Designing a minibinder against a tetratricopeptide repeat protein

The target is a tetratricopeptide repeat group 5 domain-containing protein from Ilumatobacter, or possibly one domain of it. The site is a mostly helical surface, rich in nonpolar side chains, with polar and charged groups among them and some loop residues alongside.

Target sequence: MNVVDTEIAELRSEVERNPNDSFLRCNLAQLLASVGDHQAAMLHLGAAMQHARGPVAAGCVVAAIRIVTDDYARLWQLPAPSPDVALLSA

The starting binder has 88 residues and three helices: MSEREERRELFRRLIEDVKKYLKNYLERLKKEIKEKPDKLLEEFAEKVEKFIELLENVKPDEESRKKMSKLAKEVIEVAEKIEEEYNQ

The predicted pose of the binder on its target:
Amino acid sequence: MNVVDTEIAELRSEVERNPNDSFLRCNLAQLLASVGDHQAAMLHLGAAMQHARGPVAAGCVVAAIRIVTDDYARLWQLPAPSPDVALLSA
Amino acid sequence: MSEREERRELFRRLIEDVKKYLKNYLERLKKEIKEKPDKLLEEFAEKVEKFIELLENVKPDEESRKKMSKLAKEVIEVAEKIEEEYNQ
Repeated sequence: MNVVDTEIAELRSEVERNPNDSFLRCNLAQLLASVGDHQAAMLHLGAAMQHARGPVAAGCVVAAIRIVTDDYARLWQLPAPSPDVALLSA
Repeated sequence: MSEREERRELFRRLIEDVKKYLKNYLERLKKEIKEKPDKLLEEFAEKVEKFIELLENVKPDEESRKKMSKLAKEVIEVAEKIEEEYNQ
């Protein structure tokens, strides 16, 4: 188990003990997205938003934007699956 | 057999999820601004709204990638200013 997986497990435990702590859920969501688990990341961001206000809510929005922006960039770095994709990537 | 198509569909679903998330947040933020006007929050709402519009028209091309990265940076910068003001 690598360092990120250990941090995810620890944050999950903290969220279980403090399920309404929006800051913890937002941090957990960012780690989940970093390992590609975007569905779980968005679920935690949604739960965080129910109670989040002010800068915590803005931070959750930033997390969502980073998730979609990082994945879009990875799409461009994927091996070309067809000639049409290669033509678009100029 | 279309693993490439599955990946693209998953990215499209992520885009739709994030659009829905941002629209719900934007609706709440606009109500908050109406009740208590705040210049930074108004700027944030404008940037988030522009990001939503970009996601509605995003294409798998370099132009869309550059626009997304630039606008994401602008949204993040405003969010950082909001956080700094709260922590003072």

All structures here are computer models, and every effect on binding is predicted from them rather than measured. Each trial makes one edit to the baseline, the best binder so far.

1. Is the L22→M variant a stronger binder? No, it is predicted to bind about as well. In the binder's first helix, L22 rests against target V61 and I65. Methionine keeps only I65, and binder Y25 loses touch with target M49. Another nonpolar side chain of similar size seems acceptable here, but the baseline keeps leucine.

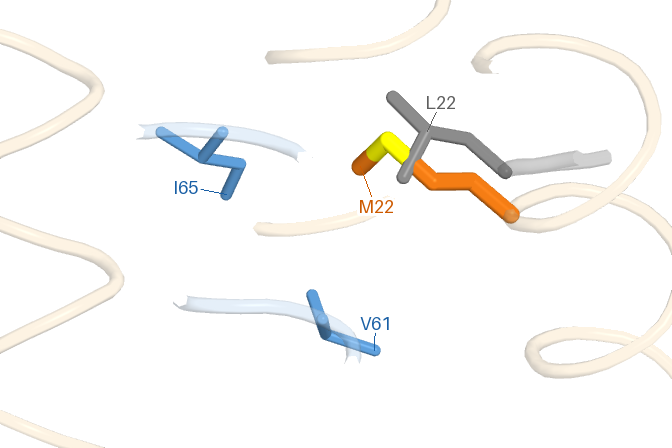
L22→M near target V61 and I65, with the old side chain gray, the new one orange and target residues blue. Only one of the repeated predictions is pictured each time, with dashes for its possible hydrogen bonds; the description keeps to bonds found in a majority of the models.

2. Does R28→D improve binding, or is it a liability? It is a predicted liability. R28, in the first helix, hydrogen-bonds to the backbone of target M49 and A52, despite the like charge of target R53 nearby. Aspartate only grazes R53, and the binder shifts, gaining contact with target G54 while loosening elsewhere along this helix. Arginine's reach and hydrogen-bond donors probably matter more than relieving the charge repulsion.

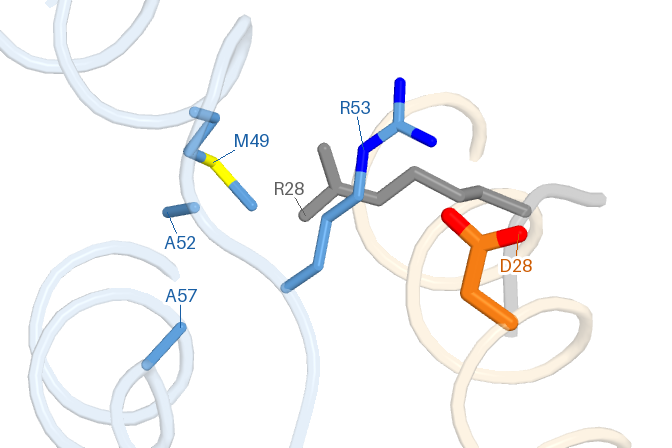
R28→D beside target M49, A52, R53 and A57.

3. Where does the V48→S variant stand relative to the baseline? Level with it in predicted binding. In the second helix, valine and serine alike only brush target V61, although binder L22 loses its contact with target I65. So marginal a position apparently tolerates a small polar side chain.

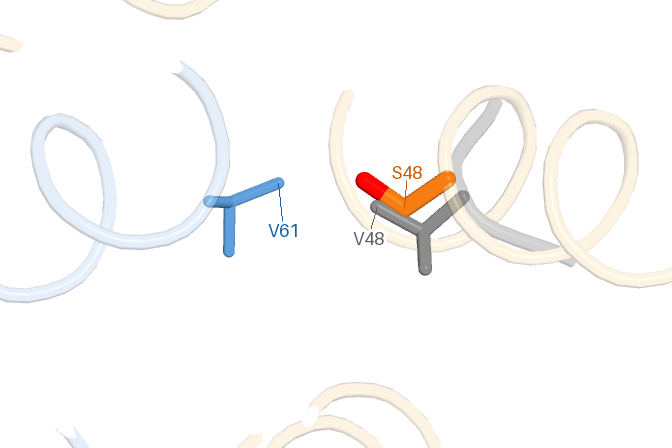
V48→S beside target V61.

4. True or false: F44→R strengthens binding? False; predicted binding gets far weaker. From the second helix, F44 lays its ring against target A58 and V61. Arginine hardly reaches A58 and leaves V61, while binder R28 loses its hydrogen bond to target A52 and binder L14 parts from target H38. The likely cause is a flexible, charged side chain replacing a ring that covers a nonpolar patch.

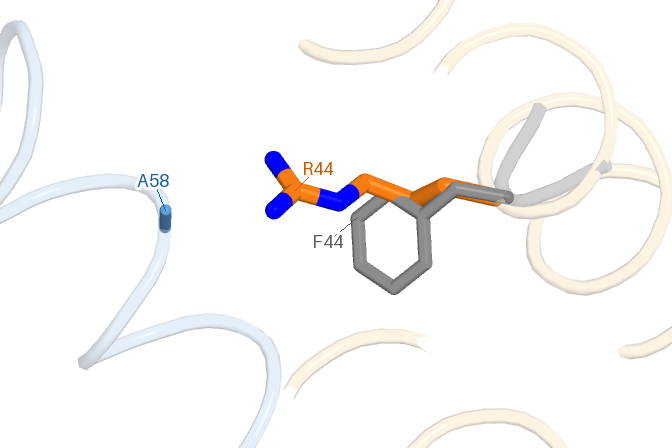
F44→R near target A58, with the old binder laid onto the new pose.

5. Should you prioritize R4→I when choosing binders to make? There is no particular reason to; predicted binding is unchanged. Near the start of the first helix, R4 leans on target P81, whereas isoleucine just skims target P79. Binder L14, V18 and L22 also shed contacts, and the contacts alone do not explain why this costs so little.

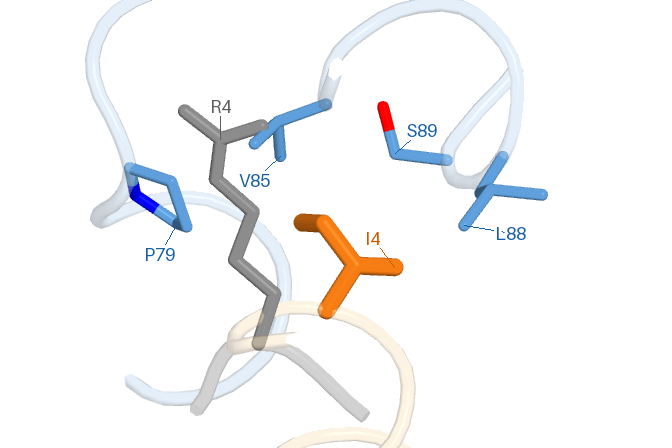
R4→I with target P79, V85, L88 and S89, the old binder laid onto the new pose.

6. Does the M68→E variant gain or lose affinity? It gains predicted affinity and becomes the baseline. In the third helix, M68 lies against target T69 and Y72. Glutamate keeps both contacts and adds a hydrogen bond to T69, a plausible source of the gain, since a carboxylate pairs well with a hydroxyl. Elsewhere, binder I15 meets target V68, binder L22 and F51 lose contacts, and binder D61 gives up a backbone hydrogen bond to target Y72.

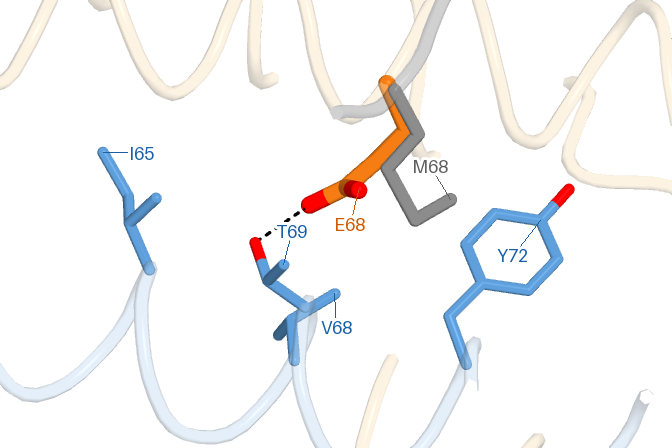
M68→E among target I65, V68, T69 and Y72.

7. Is the F11→S variant a stronger binder? No, it is expected to bind about as well as the new baseline. F11, in the first helix, covers target D71 and Y72. Serine instead hydrogen-bonds to D71 and touches target L75, while other contacts rearrange. The polar bond may offset the loss of the ring.

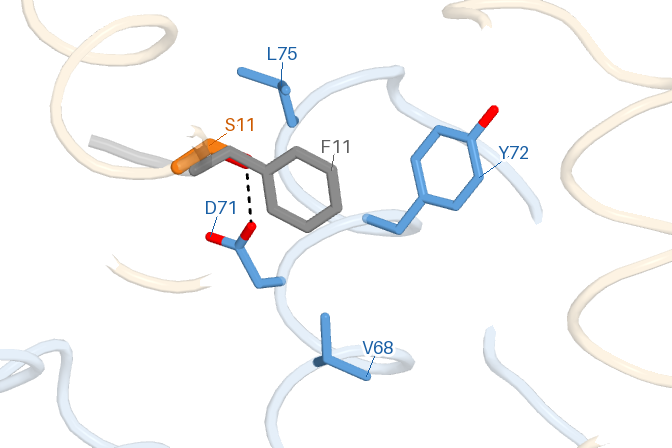
F11→S among target V68, D71, Y72 and L75.

8. Does L41→Y improve binding, or is it a liability? Neither; it is predicted to be neutral. L41, in the second helix, has no lasting contact with the target. Tyrosine reaches target G54, but glycine offers little surface to bury, which may be why nothing is gained.

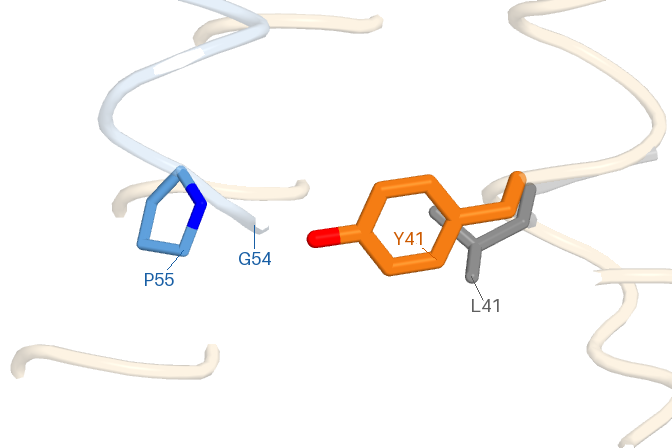
L41→Y near target G54 and P55.

9. Where does the S64→N variant stand against the baseline? The two are level in computed binding. Early in the third helix, S64 only grazes target Y72, and the longer asparagine forms a hydrogen bond to it. That bond may simply replace one with water, for little net benefit.

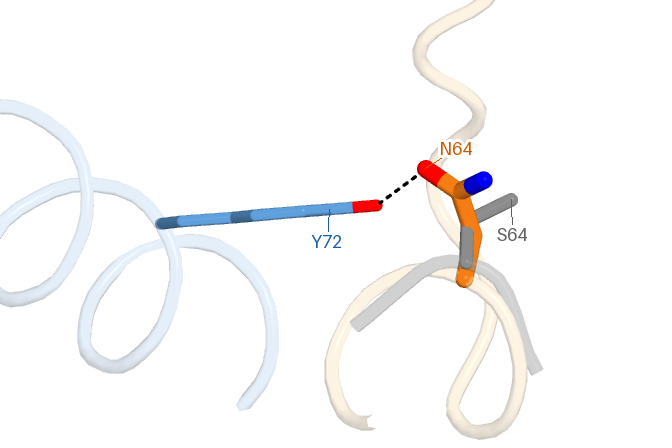
S64→N beside target Y72.

10. True or false: R65→L strengthens binding? False; modelled binding is essentially unchanged. In the baseline's third helix, R65 rests on target W76. Leucine settles against target Y72, A73 and L78 instead, and binder I76 picks up target R66. This looks like an even trade of one packing arrangement for another.

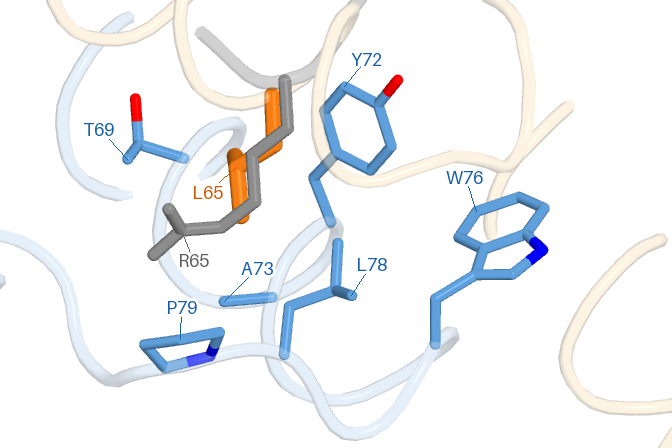
R65→L among target Y72, A73, W76 and L78.

11. Does E62→Y deserve priority? Not particularly; predicted binding stays the same. At the start of the third helix, E62 scarcely meets target W76, and tyrosine finds no steady partner, though some contacts change elsewhere. A large ring presumably adds little without a surface to lie against.

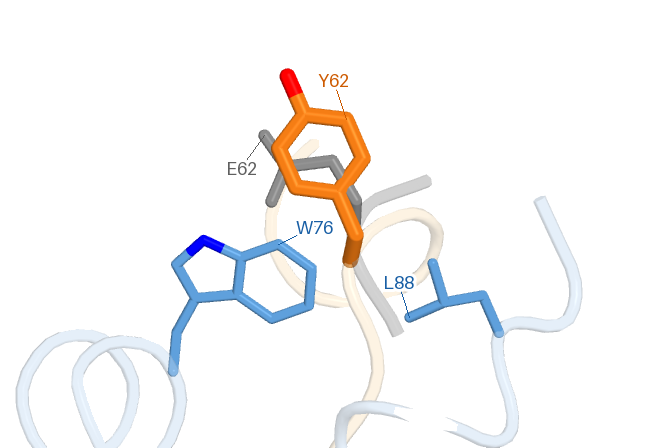
E62→Y with target W76 and L88.

12. Does the L10→F variant gain or lose affinity? It loses predicted affinity. L10, in the first helix, makes no stable contact with the target. Phenylalanine reaches target H38, while binder D61, far along the chain, parts from target W76. The bulkier ring may disturb how the binder sits, but the contacts do not settle the cause.

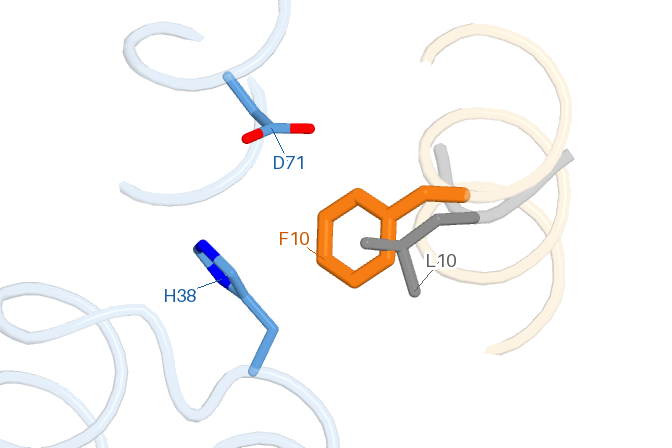
L10→F near target H38 and D71.

13. Is the Y25→F variant a stronger binder? No, it is predicted to be weaker. Both rings extend from the first helix onto target M49, A57 and V61, and binder Y86 even gains contact with target G54. The edit removes only a hydroxyl, which suggests that this group matters, although the contacts do not show how.

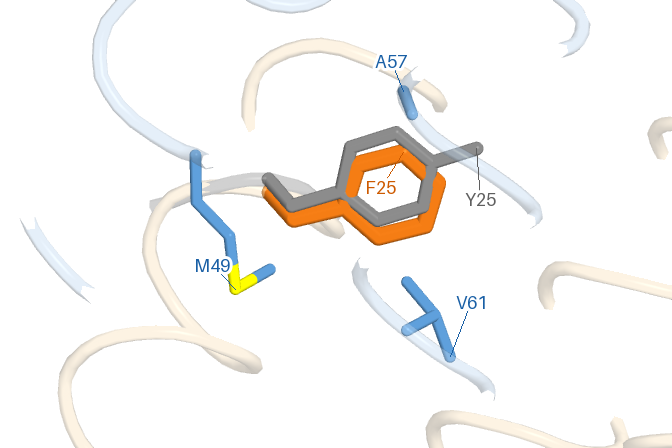
Y25→F against target M49, A57 and V61.

14. Does Y25→W improve binding, or is it a liability? It is a liability in the models. Tryptophan also meets target M49, A57 and V61, while binder R28 moves a hydrogen bond from the backbone of target A52 to that of Q50. Since a smaller and a larger aromatic both fall short, tyrosine's particular shape and polar tip seem to suit this spot.

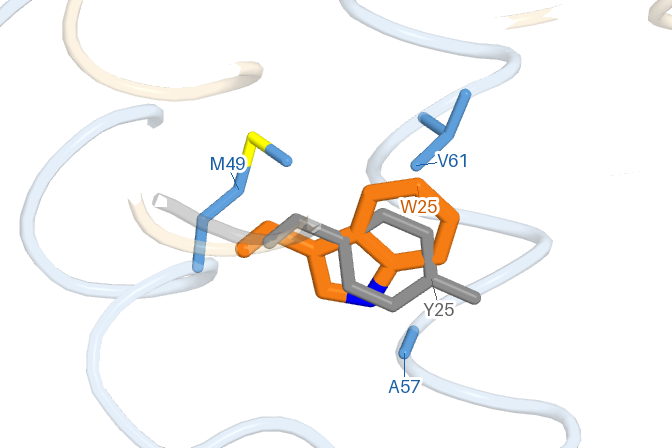
Y25→W against target M49, A57 and V61.

15. Where does the I82→Y variant stand relative to the baseline? Its predicted binding is on a par. In the third helix, I82 lightly touches target P55 and A58. Tyrosine lies more fully against both and reaches target G54. Binder S64 also gains a hydrogen bond to target Y72, while binder D61 leaves target W76. Extra coverage at this end of the site appears to be worth little.

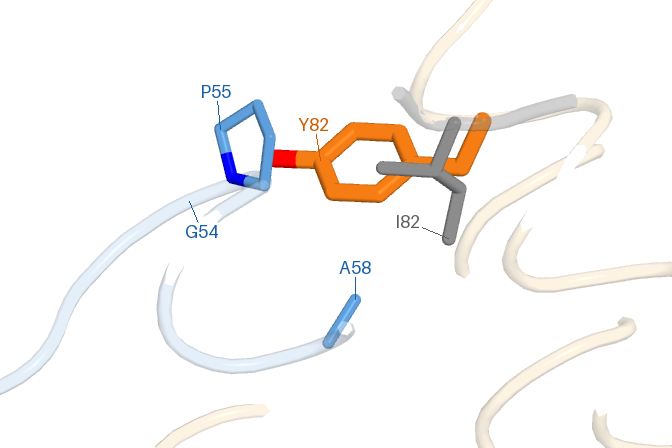
I82→Y beside target G54, P55 and A58.

16. True or false: Y21→M strengthens binding? False; computed binding hardly changes. Y21, in the first helix, covers target M42, L45 and G46 and hydrogen-bonds to the M42 backbone. Methionine gives up that bond and nestles against target L45, M49 and A64, while binder L14 and D17 lose contacts. Its flexible nonpolar chain may fit well enough to compensate.

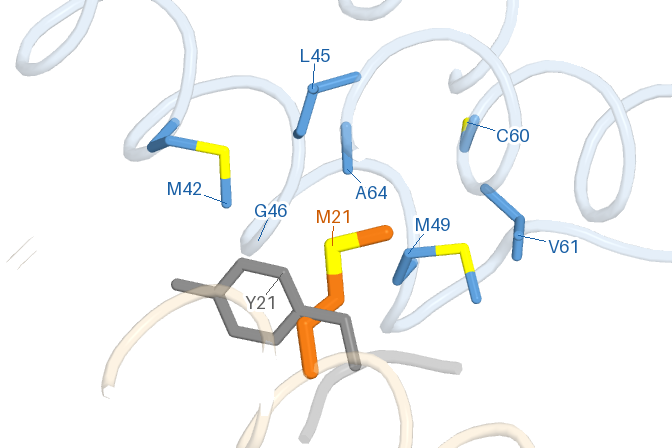
Y21→M among target M42, L45, G46, M49 and A64.

17. Should you prioritize P60→V? Yes; predicted binding rises, and this variant becomes the baseline. In the loop between the binder's second and third helices, P60 only skims target L75 and W76, whereas valine sits against L75. Binder R7 also gains contact with L75 and a hydrogen bond to the backbone of target D71, though binder L14 and D61 lose contacts. Closer nonpolar packing may explain the gain, perhaps helped by freeing the loop from proline's rigid ring.

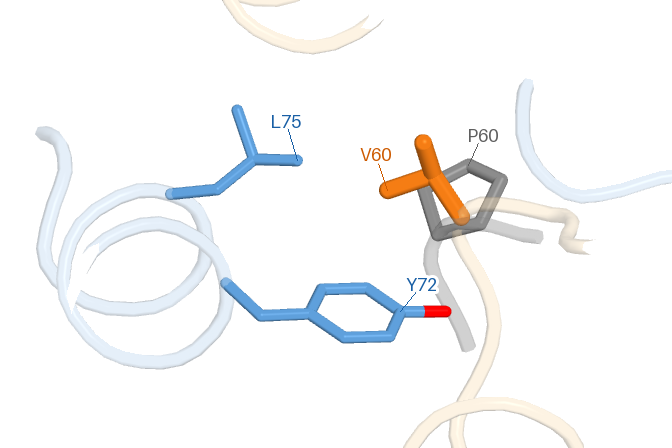
P60→V near target Y72 and L75.

18. On this new baseline, does the L41→Y variant gain or lose affinity? Neither; predicted affinity is conserved. Tyrosine again reaches target G54 from a position where leucine has no steady partner. Binder I82 gains contact with target P55 as binder N87 loses it, and binder Y21 parts from target M49. As before, touching the glycine seems to add little.

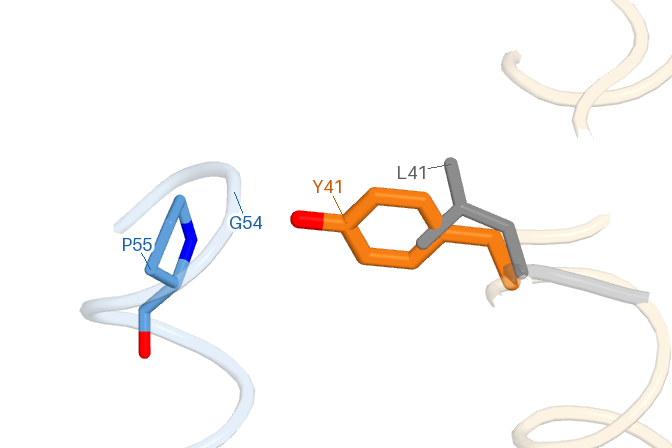
L41→Y beside target G54 and P55.

The best design carries P60→V and M68→E. Its predicted binding is far better than that of the starting binder, and its interface is modelled with confidence.

Final sequence: MSEREERRELFRRLIEDVKKYLKNYLERLKKEIKEKPDKLLEEFAEKVEKFIELLENVKVDEESRKKESKLAKEVIEVAEKIEEEYNQ

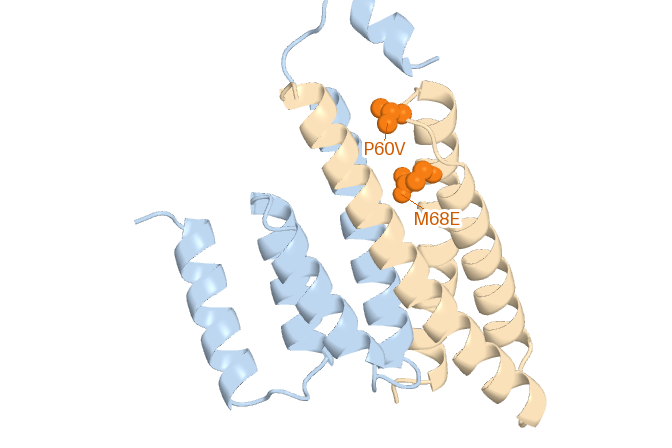
The final complex, with the target pale blue, the binder pale orange and the side chains changed by P60→V and M68→E as orange spheres.

What does this target want from a binder? Around target M49 to V61, the predictions favor binder F44 as a nonpolar ring over target A58 and V61, tyrosine at binder position 25, and binder R28 as a long hydrogen-bond donor to the target backbone. Farther along the site, they favor binder E68 as a hydrogen-bond partner for target T69 and binder V60 as a compact nonpolar neighbor for target L75. Binder L14, V18, F51, V75 and I76 supply further nonpolar contacts, though no trial tests them.

Binder positions 11, 21, 22 and 65 also touch the target, but each accepts the alternative tried. Adding tyrosine at binder positions 41, 62 or 82 brings no predicted benefit. The predictions argue against phenylalanine at binder position 10, phenylalanine or tryptophan at 25, aspartate at 28 and, most strongly, arginine at 44.